Interviewer: An arginine stands out on the target, the probable quinol monooxygenase ygiN, where two aspartates of an 84-residue minibinder meet it.

The target sequence is: MDLHVVAELHARPGREDRLRTALEAMIEPSLAEPGCLDYRPYADPNDPARMVVVERWHGPDALEAHFATPHFRHIAEVLDLILAEPMTLYRLVPE

The starting binder is: SIISEVIELAREMAKENPTEDEAFKRLREKMEKLGASDDLKIDIILVFVKQVAAAGVKTGQDDSKERIDFNEFIKGLEELAKQR

This is the structural model for those sequences.
Amino acid sequence: MDLHVVAELHARPGREDRLRTALEAMIEPSLAEPGCLDYRPYADPNDPARMVVVERWHGPDALEAHFATPHFRHIAEVLDLILAEPMTLYRLVPE
Amino acid sequence: SIISEVIELAREMAKENPTEDEAFKRLREKMEKLGASDDLKIDIILVFVKQVAAAGVKTGQDDSKERIDFNEFIKGLEELAKQR
Repeated sequence: MDLHVVAELHARPGREDRLRTALEAMIEPSLAEPGCLDYRPYADPNDPARMVVVERWHGPDALEAHFATPHFRHIAEVLDLILAEPMTLYRLVPE
Repeated sequence: SIISEVIELAREMAKENPTEDEAFKRLREKMEKLGASDDLKIDIILVFVKQVAAAGVKTGQDDSKERIDFNEFIKGLEELAKQR
């Protein structure tokens, strides 16, 4: 069963472009993961400091594997410098 | 410059073929030693992460190892240096 995820991210003032760059850098490595079905960052048209990532995974195990990847772990370290608050992750309930 | 020092580190690492985690650890330690600002650390790490995409390296070959594309990483660092 596919797992649908929305991640919400909020950049510190002056680091909005870096947030966008970070999420862009995650697209190709995430799509290369066997369990990644979709990985789409979007910017908030009302607030340049806010972005969401709409994701789809081959199930909870695939999302767990994503968190264990080197690319996720390394980007997570830089996100500590970029984000005004911790990322919020919503795991969407299947129908 | 700090970026020049990181390029030299990247050239050394290219010869050693480290794991992604080993390379990232050395990169982080070098930037700390050199006193890189947070903005510069972010920018360098973002260039590094972009080069971690192993899918293109796994093409059909007997390739059970992921590799960092250090040539592309160095190119990205050179481009970053031009913007500063």

What surrounds that arginine?

Designer: That is target R18. Binder helix 3 runs past it and across a nonpolar patch including target I75 and V78, while helix 2 faces target R73, H74 and E77. All structures and binding effects here are computed, with none tested experimentally. Each variant is ranked against the reference, the best design so far.

Interviewer: Weaker or stronger: the binder with D39->Q?

Designer: Much weaker, in the prediction. Binder D39 forms salt bridges with target R15 and R18, and with glutamine no reliable binding arrangement emerges. The missing negative charge is the likely cause.

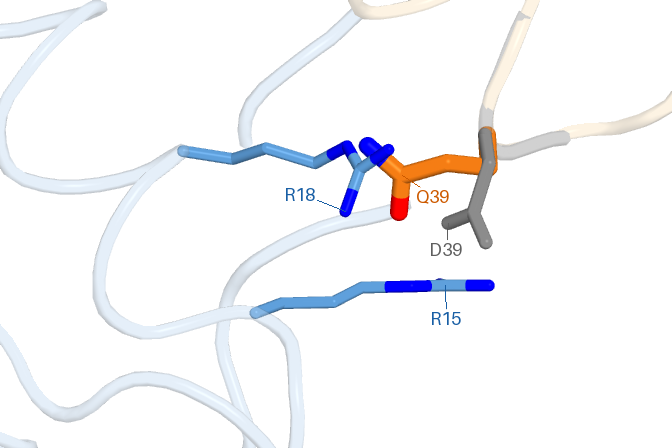
D39->Q laid onto the reference pose near target R15 and R18, with the old side chain gray, the new one orange and target residues blue. Only one of the repeated predictions is pictured each time, with dashes for its possible hydrogen bonds; the text goes by what most predictions agree on, which may be fewer bonds.

Interviewer: Would E20->W help or hurt the interaction?

Designer: It is predicted to hurt. Binder E20 rests against target P70 and H74, hydrogen-bonding to the histidine. Tryptophan keeps only the proline contact, and a new contact between binder V57 and target E28 apparently cannot compensate.

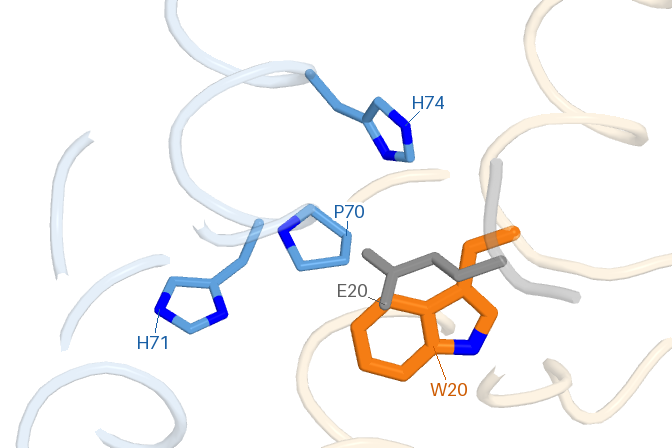
E20->W beside target P70, H71 and H74.

Interviewer: Your verdict on A53->L: a help, a hindrance, or neither?

Designer: A major hindrance, as modelled. Binder A53 sits against target P29, and the leucine variant cannot be placed with confidence. Leucine's shape may fit poorly there.

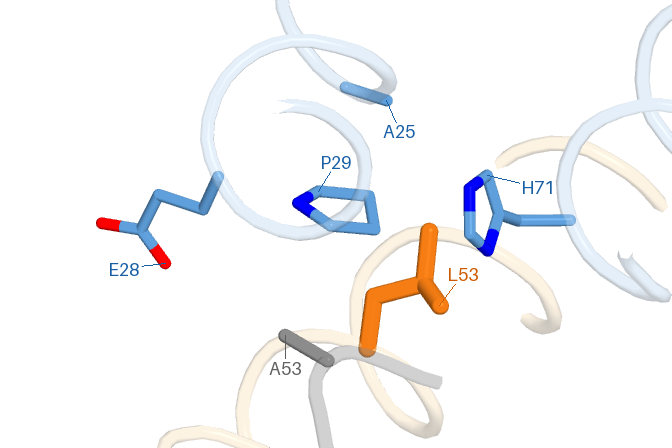
A53->L with target A25, E28, P29 and H71.

Interviewer: Does F24->I + D39->Q bind less well than the reference?

Designer: Yes, far less well, by prediction. Binder F24 lies against target H74 and E77, but this variant has no dependable pose. D39->Q is damaging enough alone, so isoleucine's effect is unknown.

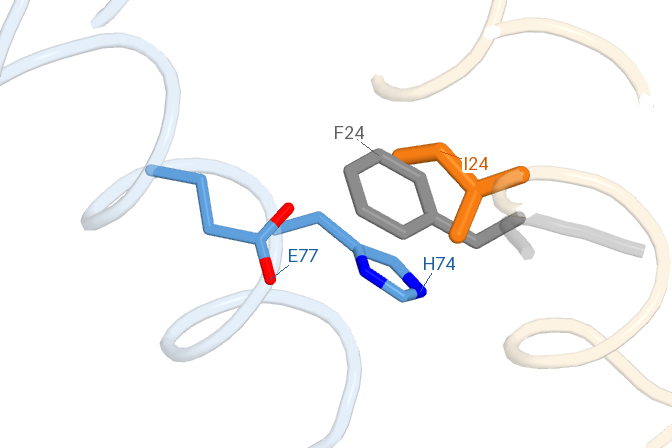
F24->I near target H74 and E77.

Interviewer: Might R28->K + D62->L be expected to bind more poorly?

Designer: No, it should bind better, and it becomes the reference. Lysine keeps the salt bridge to target E77 and also nestles against it, while binder V57 gains contact with target E28. Binder loop position 62 has no steady target contact before or after. The trial cannot apportion the credit.

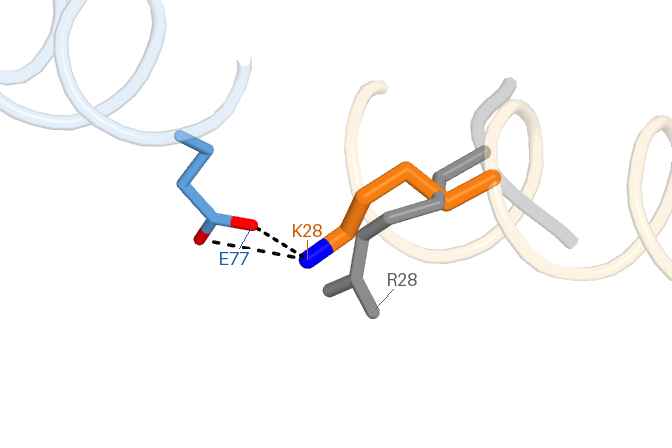
R28->K beside target E77.

Interviewer: How is the favourability of binding affected by D39->G + L62->R?

Designer: Predicted favourability falls sharply. The binder adopts a different pose, with G39 just grazing target D44 and P45 in place of the aspartate's salt bridges. Binder position 62 still makes no lasting contact. Losing the aspartate is the likelier culprit.

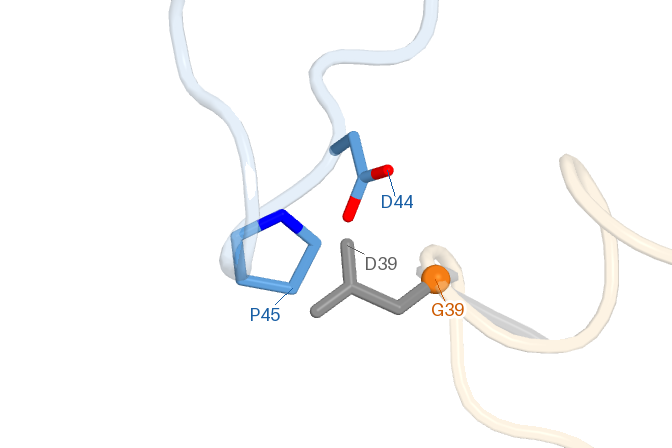
D39->G near target D44 and P45, with the old binder laid onto the new pose.

Interviewer: Weaker or stronger with F24->W + D39->P?

Designer: Far weaker, as computed, with no convincing placement. Proline removes the charge facing target R15 and R18 and may disturb the binder's helix. That obscures whether tryptophan suits target H74 and E77.

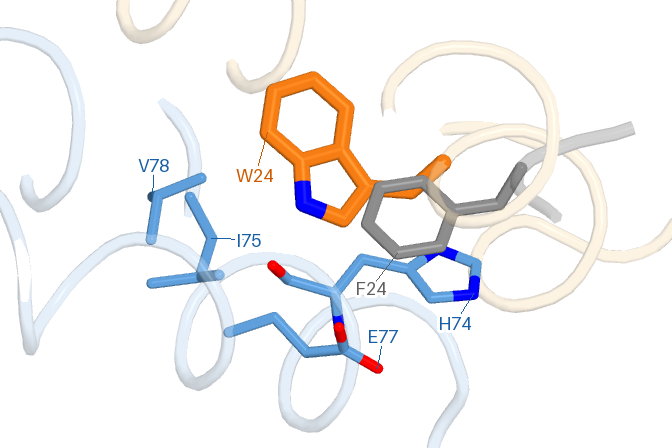
F24->W laid onto the reference pose, with target H74, I75, E77 and V78.

Interviewer: Would I45->L help or hurt?

Designer: It is predicted to help greatly, and it joins the reference. Both side chains touch target V78, but with leucine, binder F24 and L46 reach that valine too. Moving the side chain's branch away from the backbone may let its neighbours settle closer, and leucine generally suits helices better.

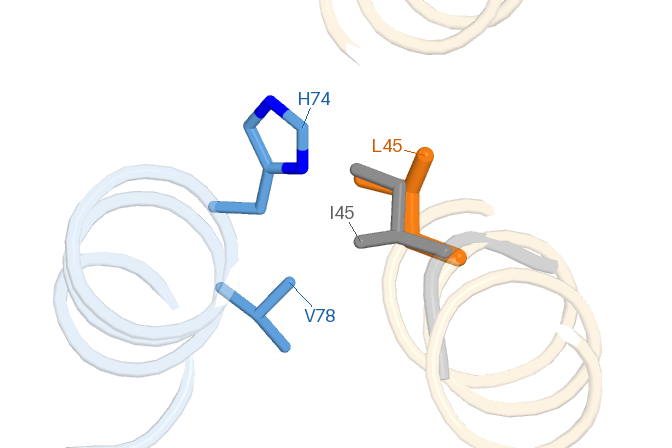
I45->L beside target H74 and V78.

Interviewer: Is E20->A + E66->L a help, a hindrance, or neither?

Designer: A predicted help, and both carry forward. Binder E20 by now only brushes target P70 and H74, and alanine just skims H74. Binder E66 has no steady partner, whereas leucine lies against target P70. Binder V49 gains target H74 and I75, and binder V52 gains P70, although binder K28 loses its packing against E77. Better nonpolar coverage of the proline could explain the gain, but neither substitution is isolated.

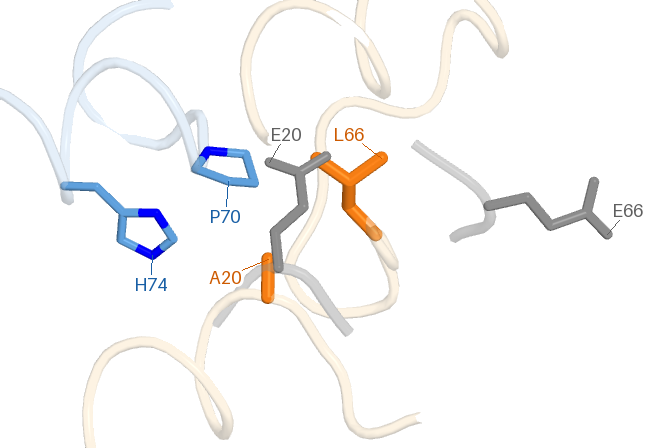
E20->A + E66->L with target P70 and H74.

Interviewer: Does D43->E + D63->M bind less well than the reference?

Designer: Yes, much less well in the model, which leaves its position uncertain. Binder D43 forms a salt bridge with target R18, while binder D63 hardly reaches target P70. Glutamate keeps the charge, so its extra length may be the trouble, or methionine may upset the loop.

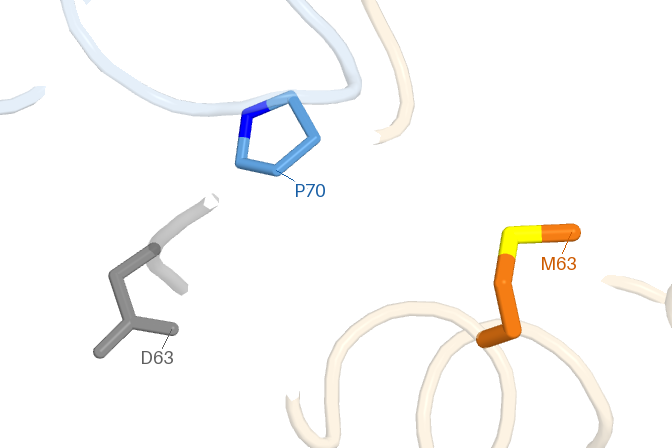
D63->M laid onto the reference pose near target P70.

Interviewer: Might D43->Y + L46->F be expected to bind more poorly?

Designer: Yes, far poorer binding is expected, and no reliable complex emerges. Tyrosine removes a charge paired with target R18. Phenylalanine adds bulk where binder L46 fits among target R18, T21, A22 and V78. Either could be responsible.

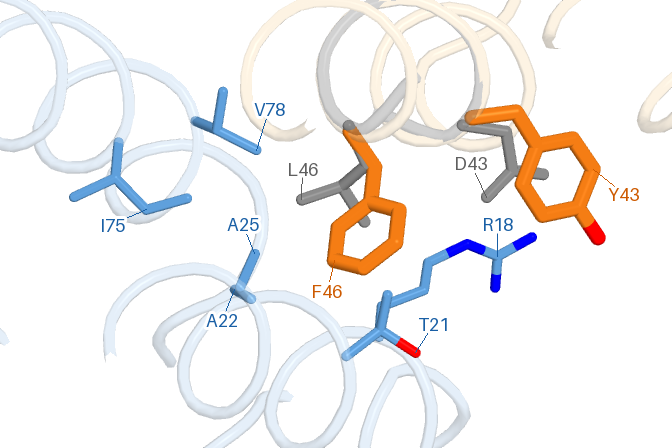
D43->Y + L46->F laid onto the reference pose, with target R18, T21, A22, A25, I75 and V78.

Interviewer: How does F24->T + D39->Q affect the favourability of binding?

Designer: It drops steeply in the prediction, again without a trustworthy pose. The binder gives up both the ring facing target H74 and E77 and the charge facing R15 and R18. Threonine's share cannot be separated out.

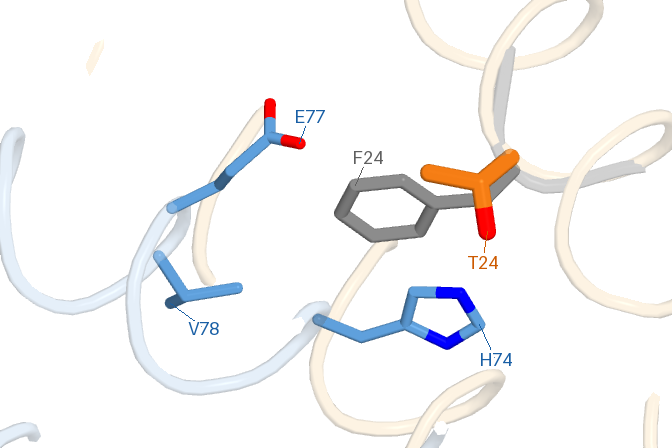
F24->T laid onto the reference pose, with target H74, E77 and V78.

Interviewer: Weaker or stronger: the binder with L46->W?

Designer: Much weaker, as modelled. Tryptophan keeps target T21 and A22 but trades R18 and V78 for A25 and I75. Binder K28 regains packing against target E77, and binder R84 is no longer near the like-charged target R18, yet neither rescues it. The large ring probably cannot occupy leucine's niche.

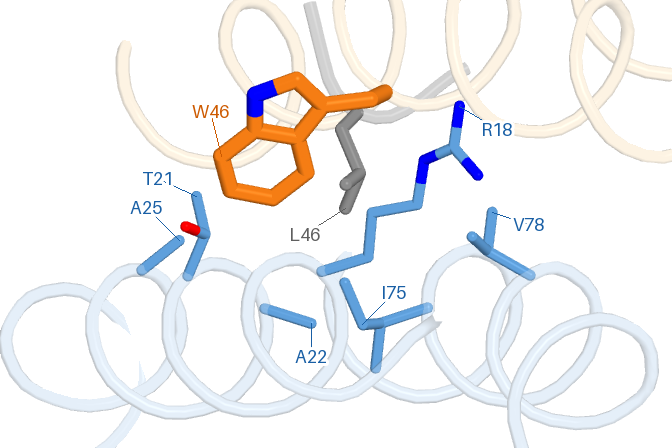
L46->W among target R18, T21, A22, A25, I75 and V78.

Interviewer: Would L62->T help or hurt?

Designer: Neither, really, by prediction, so the reference stays. Binder L62 now leans on target E33, while threonine only brushes E33, T69 and P70. That leucine contact seems to contribute little.

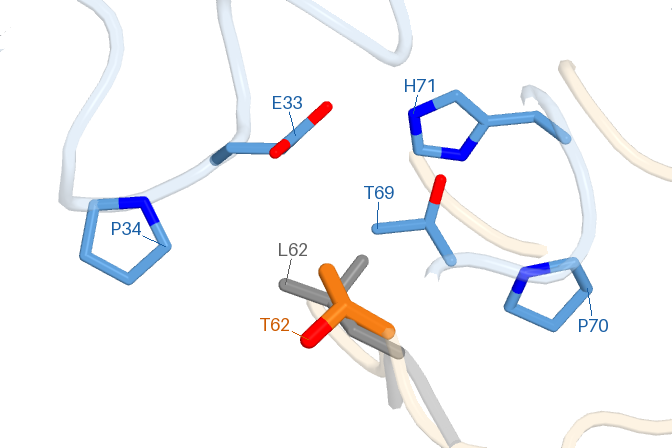
L62->T near target E33, P34, T69, P70 and H71.

Interviewer: What is your verdict on F24->H + A53->I?

Designer: Neither help nor hindrance is predicted, and the pair is not kept. Histidine retains target H74 and E77 and adds a hydrogen bond to H74. Isoleucine reaches target A25 as well as P29. However, binder L45, L46 and V52 lose target V78, T21 and H71 respectively, so gains and losses may cancel. Size alone seems not to explain the earlier A53->L result, though the surrounding binder differs here.

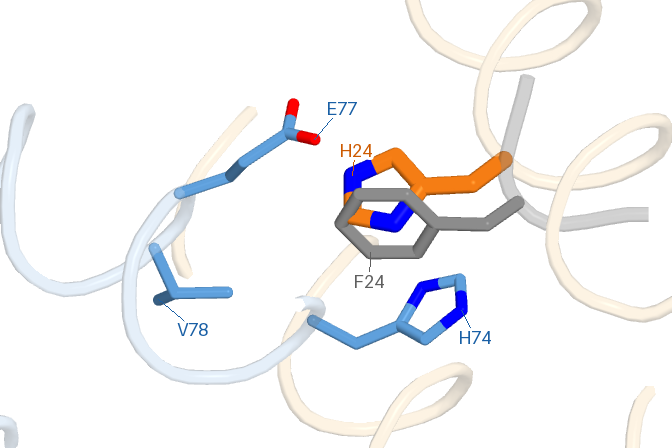
F24->H beside target H74, E77 and V78.

Interviewer: Does F24->M bind less well than the reference?

Designer: No, about as well, as computed, and phenylalanine stays. Methionine covers the same target H74 and E77, while binder L62 picks up target T69. An aromatic ring appears unnecessary here.

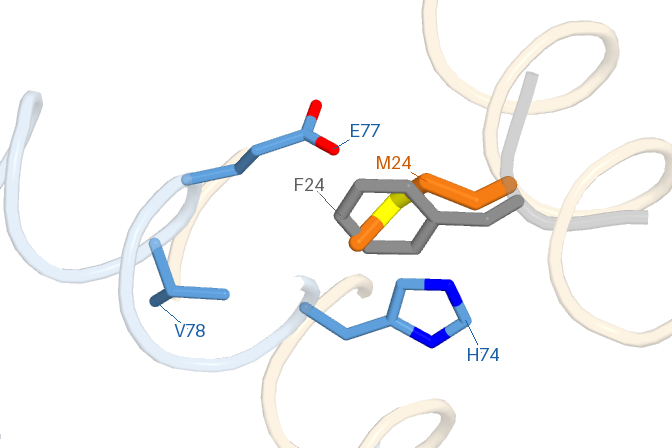
F24->M with target H74, E77 and V78.

Interviewer: Might L45->Y be expected to bind more poorly?

Designer: No, binding should be similar, so leucine remains. Tyrosine holds target V78 and extends to L81, while binder K28 and K41 gain packing against target E77 and L81 respectively. The contacts do not explain why this brings no benefit.

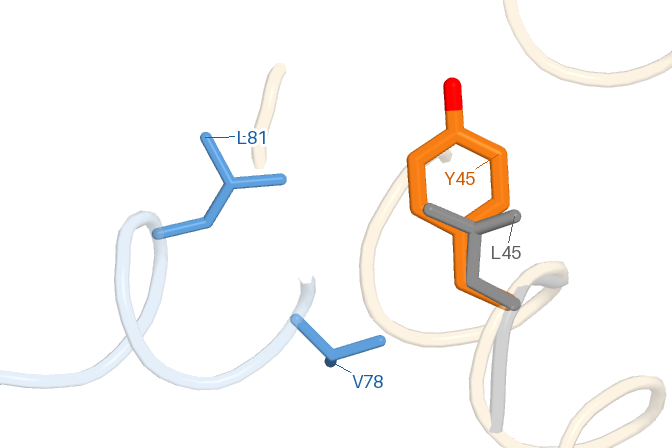
L45->Y beside target V78 and L81.

Interviewer: Which design ranks highest overall?

Designer: The one carrying E20->A + R28->K + I45->L + D62->L + E66->L, with a confidently modelled interface and far better predicted binding than the start.

Its sequence is: SIISEVIELAREMAKENPTADEAFKRLKEKMEKLGASDDLKIDILLVFVKQVAAAGVKTGQLDSKLRIDFNEFIKGLEELAKQR

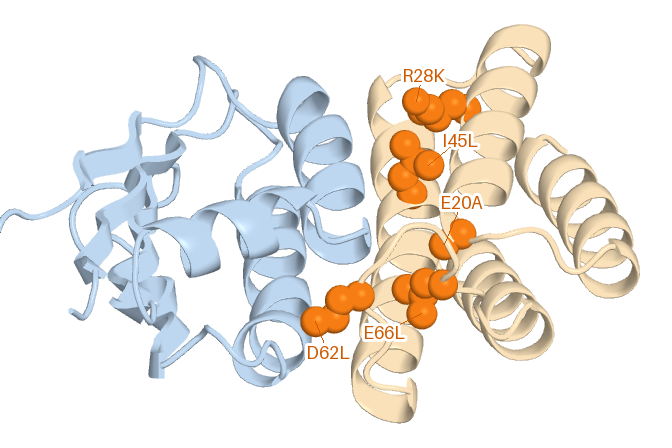
The final complex, with the target pale blue, the binder pale orange and side chains that differ from the start as orange spheres.

Interviewer: What does this target want from a binder?

Designer: The predictions favour an acidic anchor beside a well-fitted nonpolar helix face. Binder D39 pairs with target R15 and R18, and every variant replacing it fares far worse. Binder D43 also pairs with R18 and looks worth keeping, though it is never changed alone.

Along that helix, they favour leucine at binder positions 45 and 46 against target V78, with tyrosine tolerated at 45. Binder I42, V49, V52, A53 and V57 extend the nonpolar face, and L66 covers target P70. On helix 2, binder D21 and K28 complement target R73 and E77, while phenylalanine or methionine at 24 covers target H74. Binder position 62 accepts leucine or threonine.

The predictions argue against removing the binder's charge at 39, and against tryptophan at 20 or 46, isoleucine at 45 and leucine at 53. They favour a matching shape over extra bulk.